A nanobody against a helical face of a RelE/ParE family toxin

The surface covered by this nanobody is a largely helical face of a type II toxin-antitoxin system RelE/ParE family toxin from Bacillales. Exposed hydrophobic side chains lie there among charged ones, several of them acidic. All structures and binding outcomes described here are computed predictions, with no experimental measurements behind them.

The target sequence is: MNRSIIWLPTVRAKLIQFRSERFTPEETFDFISQVVLEVEDYLMNPIIGKTYMEEFGEYKGITRIVVKKFRIYFEQVDGVFTIVALLFPGEK

The starting nanobody sequence is: QLQLVESGGGLVQAGGSMRLSCAASGTILRYAMGWHRQAPGKQRELVAKILGRRTNYDDSVKGRFTISRDNTKNTVYLQMNSLKVEDTAVYYCAAMNVITREWDYWGQGTQVTVSS

In silico complex, binder last:
Amino acid sequence: MNRSIIWLPTVRAKLIQFRSERFTPEETFDFISQVVLEVEDYLMNPIIGKTYMEEFGEYKGITRIVVKKFRIYFEQVDGVFTIVALLFPGEK
Amino acid sequence: QLQLVESGGGLVQAGGSMRLSCAASGTILRYAMGWHRQAPGKQRELVAKILGRRTNYDDSVKGRFTISRDNTKNTVYLQMNSLKVEDTAVYYCAAMNVITREWDYWGQGTQVTVSS
């Protein structure tokens, strides 16, 4: 089974904008890198854990997972997972 | 600021095996790690990449080369089997920024020479 993950460029651009008062720039890089790696581990597991279909708002009807309080929205077609949006911890 | 040092290269006969190691000066947990090679007169090319638990290989080495990592030792390996003269190159260890997808850190390289 061939599985792959695509992060839309707009999603990658949003990730690099993440900031926290508690983190240095280096800690911020480490943190968002961990988010990416954990999302990829989660979605590439043949037995995908808990997912939710968003019920409200702009992303209604889109499947999401939560990693380190980031909401990660994705679509899947034939083993290709496309990350179409994400929300930062506490966003909206 | 991540420093990478390759070792394990040398001379080997065609059909032989060799294992390359790449020691990092700090944690590699947050990076994709890769091996690139550059043969004389050719452009540097990606040979193998490991991101999280997933691996990717150039078609020319599939089934012969295996990349692995030991995060507790901050070390990446390339096991090379069934070596061919065409595998002769300088091999470089590299670390990728997983957000930008750019190879930000490079080792100095180790020579692998495969004799017929």

Residues are numbered sequentially along each chain, without an antibody numbering scheme. The binder's first loop, CDR1, meets target Phe29 and Asp30, while CDR2 lies over target Leu37, Glu40, Asp41 and Met44. CDR3 reaches from target Glu40 to a hydrophobic patch around target Ile16, Phe29 and Ile32. Each mutant carries one binder mutation and is compared with the reference, the best design so far.

The first mutation, L29I, alters a CDR1 leucine that only grazes target Leu37. It is predicted to leave the nanobody about as good a binder, and Leu29 stays. Isoleucine makes the same marginal contact, so the interface probably senses little difference.

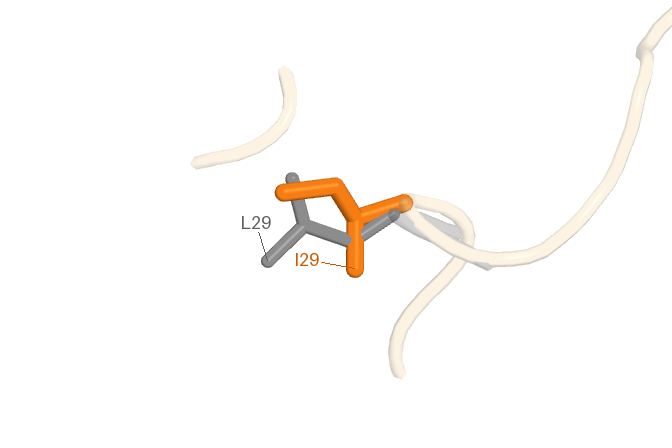
L29I is shown with the old side chain gray and the new one orange; target residues, blue in other close-ups, are too distant to be drawn. Throughout, dashed lines are the polar contacts of just the one model drawn; the text goes by what most predictions agree on, which may be fewer bonds.

R54E replaces a CDR2 arginine that forms a salt bridge with target Glu40 and rests against target Met44. The model says this weakens the interface. The mutant has no reliable docked position, plausibly because glutamate brings negative charge to an already acidic patch.

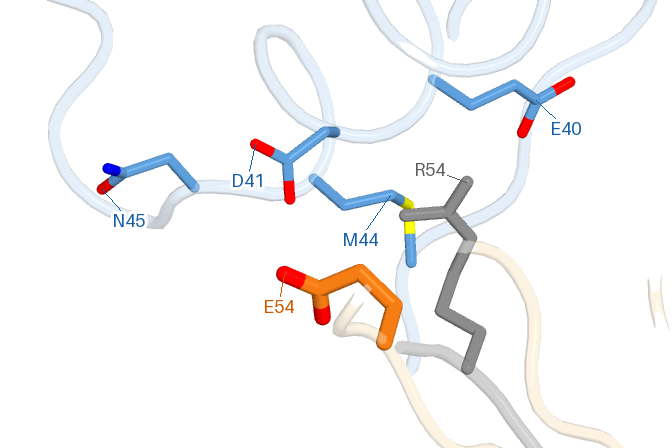
R54E is shown with target Glu40, Asp41, Met44 and Asn45.

R101G removes a CDR3 side chain that also forms a salt bridge with target Glu40. The prediction is enhanced binding, and the mutant becomes the reference. Gly101 only brushes target Arg12, but the backbone of binder Val98 gains a hydrogen bond to that arginine, and binder Thr100 now meets target Ile16. Glycine may let the loop settle into contacts worth more than the lost bridge.

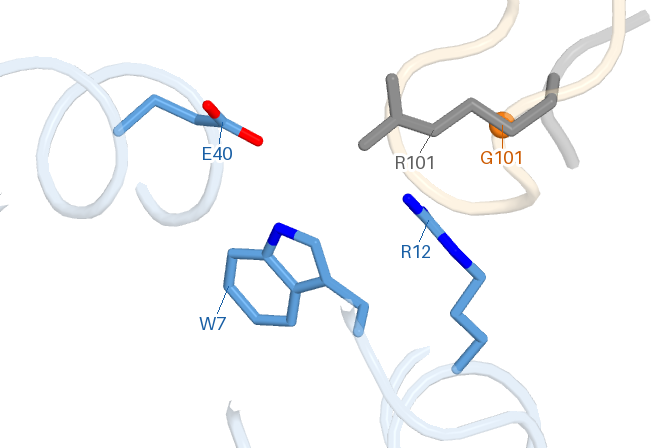
R101G is shown with target Trp7, Arg12 and Glu40.

R54I puts a branched hydrocarbon in place of the arginine touching target Glu40 and Met44. Predicted affinity falls far below the reference. No convincing complex emerges; perhaps isoleucine gives up the salt bridge and has the wrong shape to compensate.

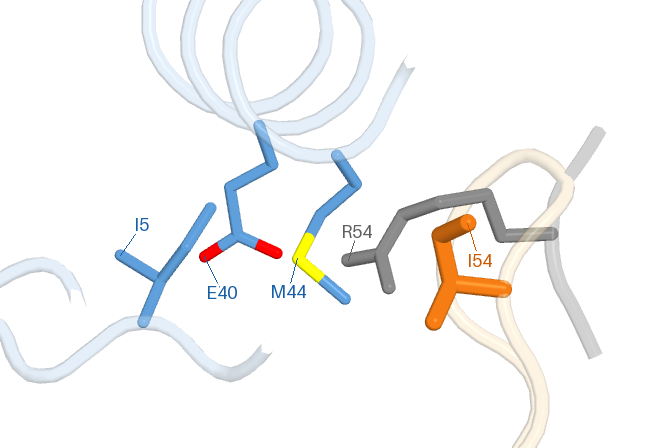
R54I is shown with target Ile5, Glu40 and Met44.

I99P changes the CDR3 isoleucine that nestles among target Leu15, Ile16, Phe29 and Ile32 while its backbone hydrogen-bonds to target Arg12. The result is a weaker predicted binder. Its placement is uncertain, but proline would probably both constrain the backbone and cover less of the hydrophobic patch.

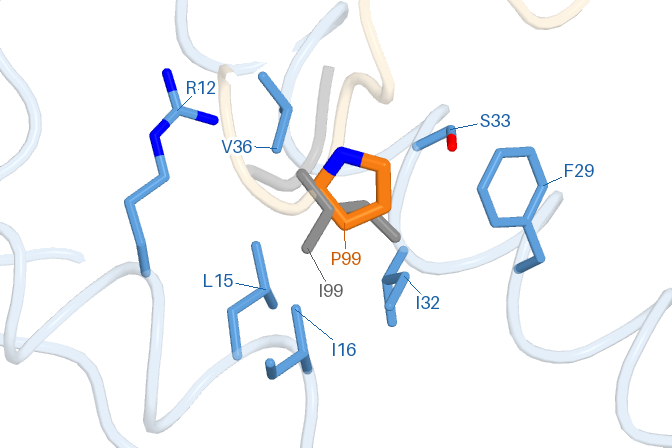
I99P is shown with target Arg12, Leu15, Ile16, Phe29 and Ile32.

I99L offers the same target patch an isomer of that isoleucine. In the model, the interface weakens greatly and no dependable pose remains. Since size and hydrophobicity hardly change, the position of the side-chain branch appears to matter.

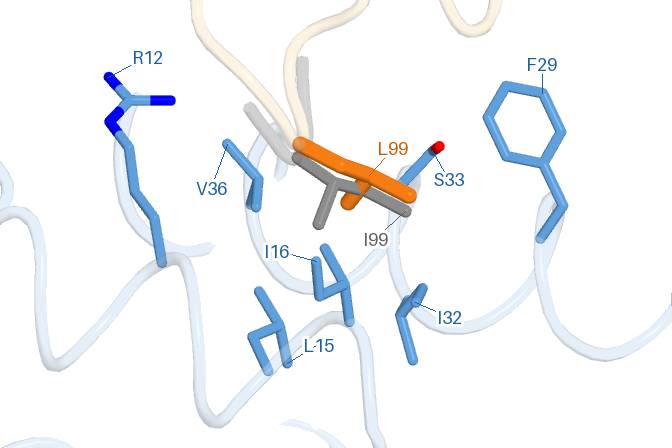
I99L is shown with target Arg12, Leu15, Ile16, Phe29 and Ile32.

R54Y exchanges the arginine beside target Glu40 and Met44 for an aromatic residue. The predicted effect is better binding, and Tyr54 joins the reference. The ring lies against target Asp41 and Met44, suggesting that packing can stand in for the salt bridge.

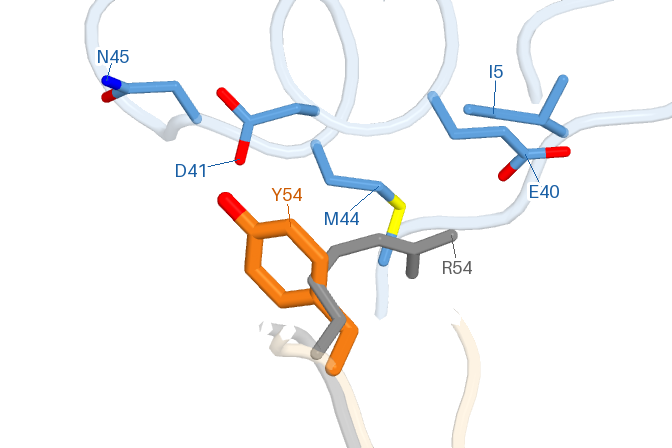
R54Y is shown with target Glu40, Asp41, Met44 and Asn45.

L51H alters a CDR2 leucine lying against target Leu37 and Glu40. Computed affinity declines from the reference. Histidine keeps the contact with target Leu37 and hydrogen-bonds to target Glu40, so the contacts alone do not explain the loss.

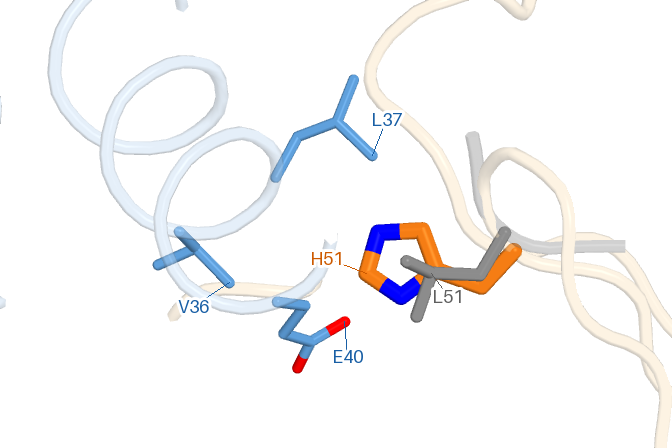
L51H is shown with target Val36, Leu37 and Glu40.

A32S adds a hydroxyl to a CDR1 alanine that has no steady contact with the target. It is expected to make the nanobody a weaker binder. Serine has no steady contact either, so the cause may be indirect, perhaps a change in how the loop is supported.

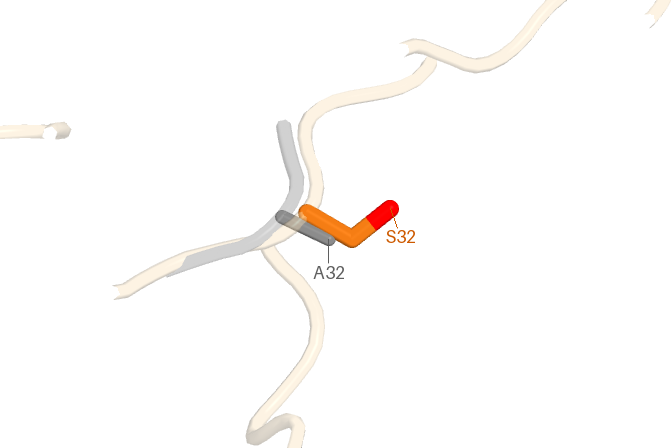
A32S is shown with no target residue near enough to be drawn.

R30W replaces a CDR1 arginine that lies along target Asp30, Ser33 and Gln34 and hydrogen-bonds to the last of these. The modelled interface weakens sharply. The mutant cannot be placed with confidence, and a rigid indole may be too bulky where a flexible chain fits.

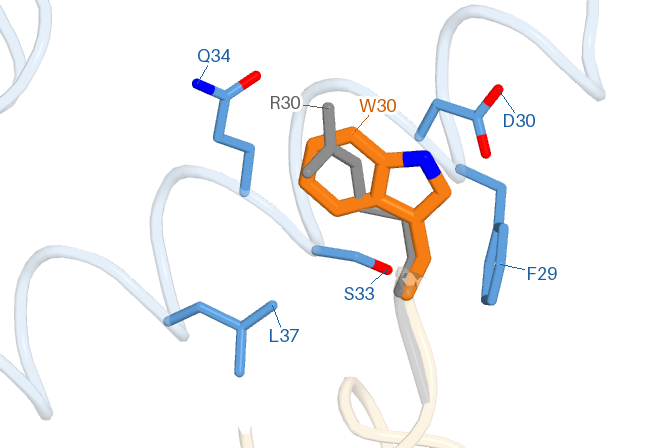
R30W, laid onto the reference pose, is shown with target Asp30, Ser33 and Gln34.

R30Y puts a smaller ring in place of the same arginine, next to target Asp30, Ser33 and Gln34. The prediction is greatly reduced binding. Again there is no trustworthy pose, consistent with a site that accommodates aromatic rings poorly.

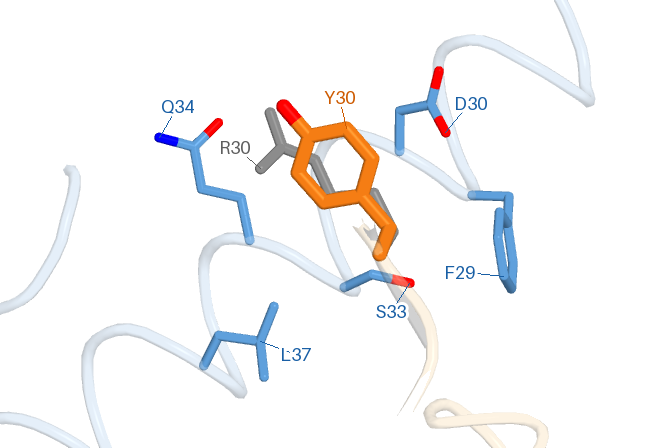
R30Y, laid onto the reference pose, is shown with target Asp30, Ser33 and Gln34.

T100F enlarges the CDR3 threonine that rests on target Ile16. Predicted affinity drops steeply from the reference. The binding arrangement is unresolved, but a phenyl ring might crowd the loop away from the target.

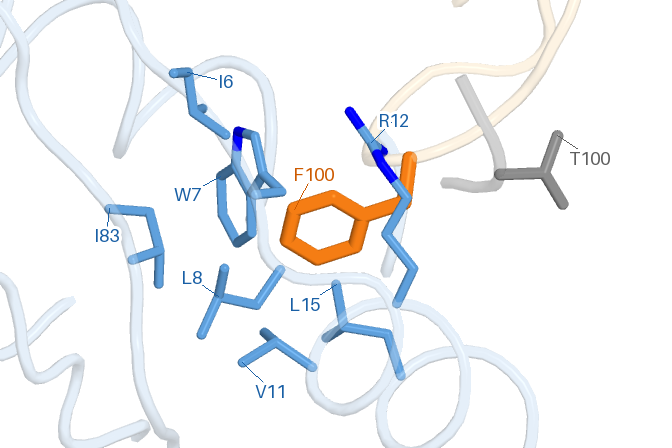
T100F, laid onto the reference pose, is shown with target Trp7, Leu8, Val11, Arg12 and Leu15.

I99H substitutes an imidazole for the side chain contacting target Leu15, Ile16, Phe29 and Ile32. It leaves a far weaker predicted binder, with no well-defined complex. A flat, polar ring probably matches this patch in neither shape nor chemistry.

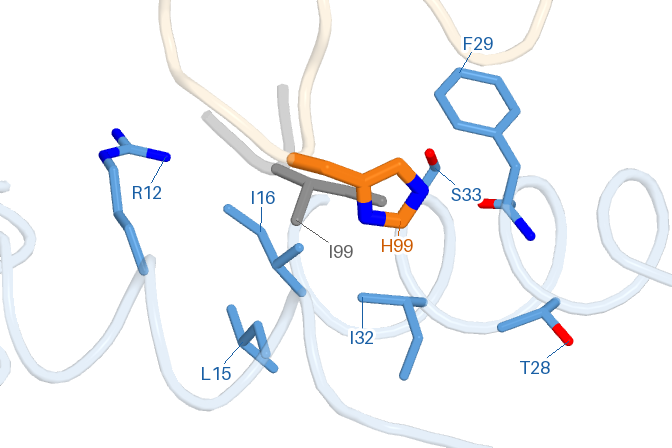
I99H, laid onto the reference pose, is shown with target Leu15, Ile16, Phe29 and Ile32.

Y54S removes the ring that lies against target Asp41 and Met44. The model finds the interface about as good, and Tyr54 stays. Serine still touches target Met44, although binder Arg30 loses its hydrogen bond to target Gln34. The ring thus seems dispensable, and an uncharged, hydroxyl-bearing side chain of either size may suit this site.

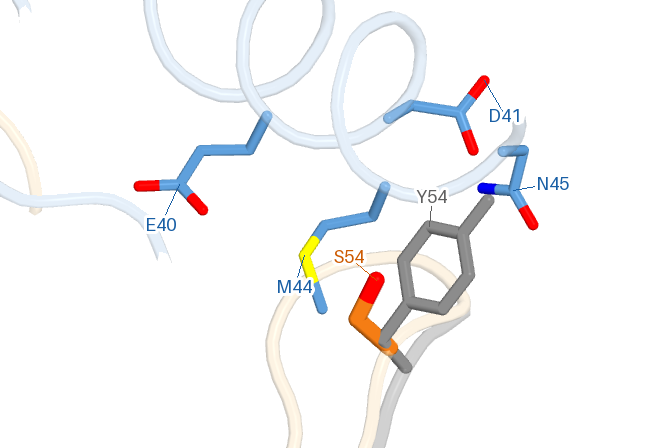
Y54S is shown with target Glu40, Asp41, Met44 and Asn45.

T100Q trades the threonine on target Ile16 for a longer polar residue. Binding is predicted to be much reduced, and the docking is uncertain. Glutamine and phenylalanine differ in polarity but both outsize threonine, suggesting a need for compactness.

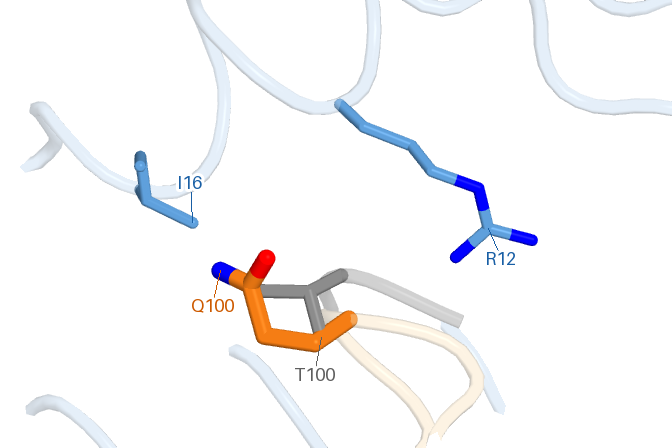
T100Q is shown with target Arg12 and Ile16.

R30S shortens the side chain running along target Asp30, Ser33 and Gln34. Computed affinity improves on the reference, and Ser30 is carried forward. Serine hydrogen-bonds to target Asp30, while binder Asn97 gains contact with target Phe29 and binder Val98 with target Leu37. A small residue may allow a closer approach that the aromatic rings obstruct.

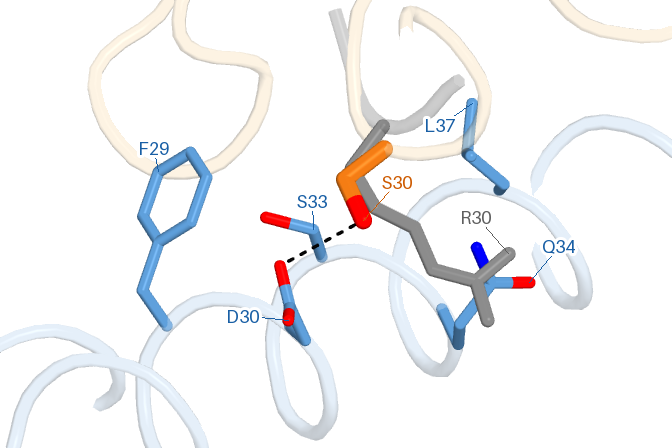
R30S is shown with target Phe29, Asp30, Ser33, Gln34 and Leu37.

L51G strips away the side chain touching target Leu37 and Glu40. It yields a stronger predicted binder, which becomes the reference. Gly51 scarcely reaches target Leu37 and Asp41, but binder Arg53 gains packing and a backbone hydrogen bond with target Asp41, and binder Tyr54 hydrogen-bonds to target Glu40. Binder Thr100 loses its contact with target Ile16. Glycine probably lets CDR2 sit closer than leucine or histidine allows.

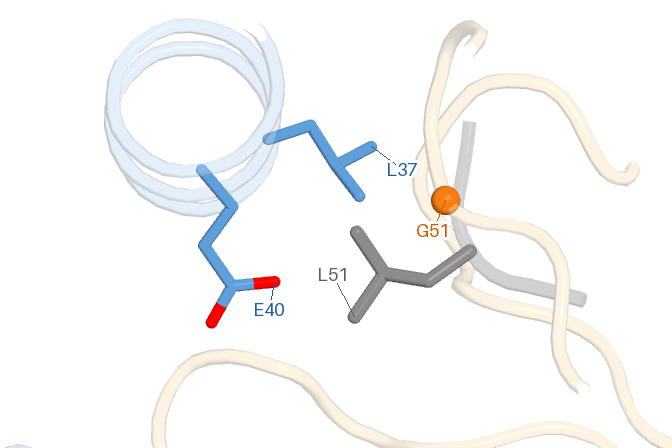
L51G is shown with target Leu37 and Glu40.

Y31I replaces the CDR1 tyrosine that leans on target Phe29. Predicted affinity declines greatly from the reference. Isoleucine loses that contact and only skims target Leu37, suggesting that the pairing of aromatic rings is important.

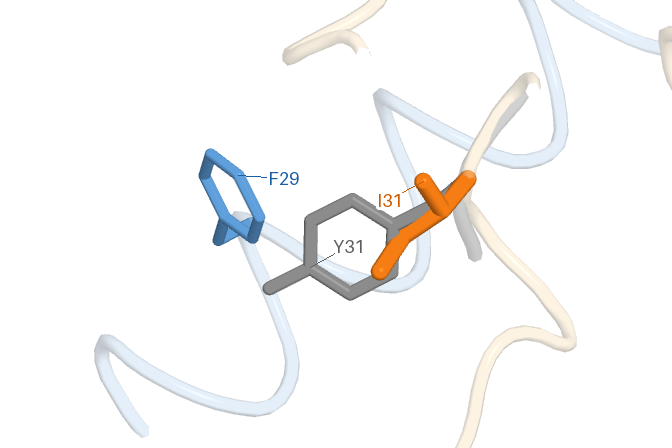
Y31I is shown with target Phe29.

The best design overall combines R30S, L51G, R54Y and R101G. It is predicted to bind far better than the start, with a confidently modelled interface.

Its sequence is: QLQLVESGGGLVQAGGSMRLSCAASGTILSYAMGWHRQAPGKQRELVAKIGGRYTNYDDSVKGRFTISRDNTKNTVYLQMNSLKVEDTAVYYCAAMNVITGEWDYWGQGTQVTVSS

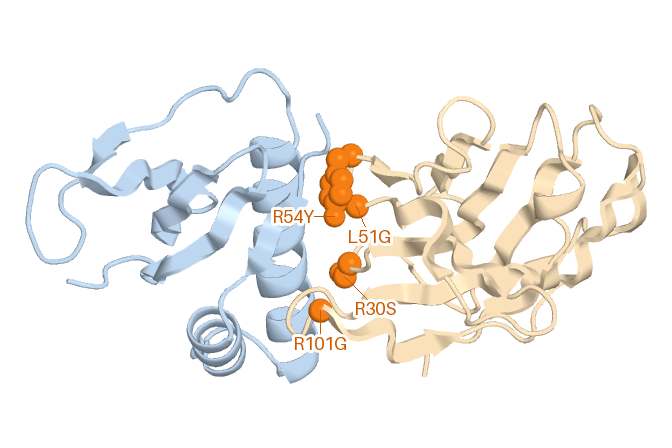
The final complex is shown with the target pale blue, the binder pale orange and the side chains that differ from the start as orange spheres.

The predictions favor a binder that covers this target's hydrophobic patch with closely fitted side chains. Binder Ile99 lies among target Leu15, Ile16, Phe29 and Ile32, and binder Val98 covers target Ser33, Val36 and Leu37, with both backbones hydrogen-bonded to target Arg12. Binder Asn97 and the aromatic Tyr31 also meet target Phe29. Around target Glu40, Asp41 and Met44, the favored arrangement uses backbone hydrogen bonds from binder residues 52 to 54, with tyrosine at 54, although serine does about as well in the design where it is tried. Framework Lys62 adds a hydrogen bond to target Asn2.

Beside these contacts, the predictions favor small binder residues: serine at 30, glycine at 51 and 101, and a compact threonine at 100. They disfavor aromatic rings at 30, isoleucine at 31, serine at 32, histidine at 51, glutamate or isoleucine at 54, larger residues at 100, and even a change as mild as leucine at 99. On this surface, a close fit of the loops appears to count for more than keeping every salt bridge.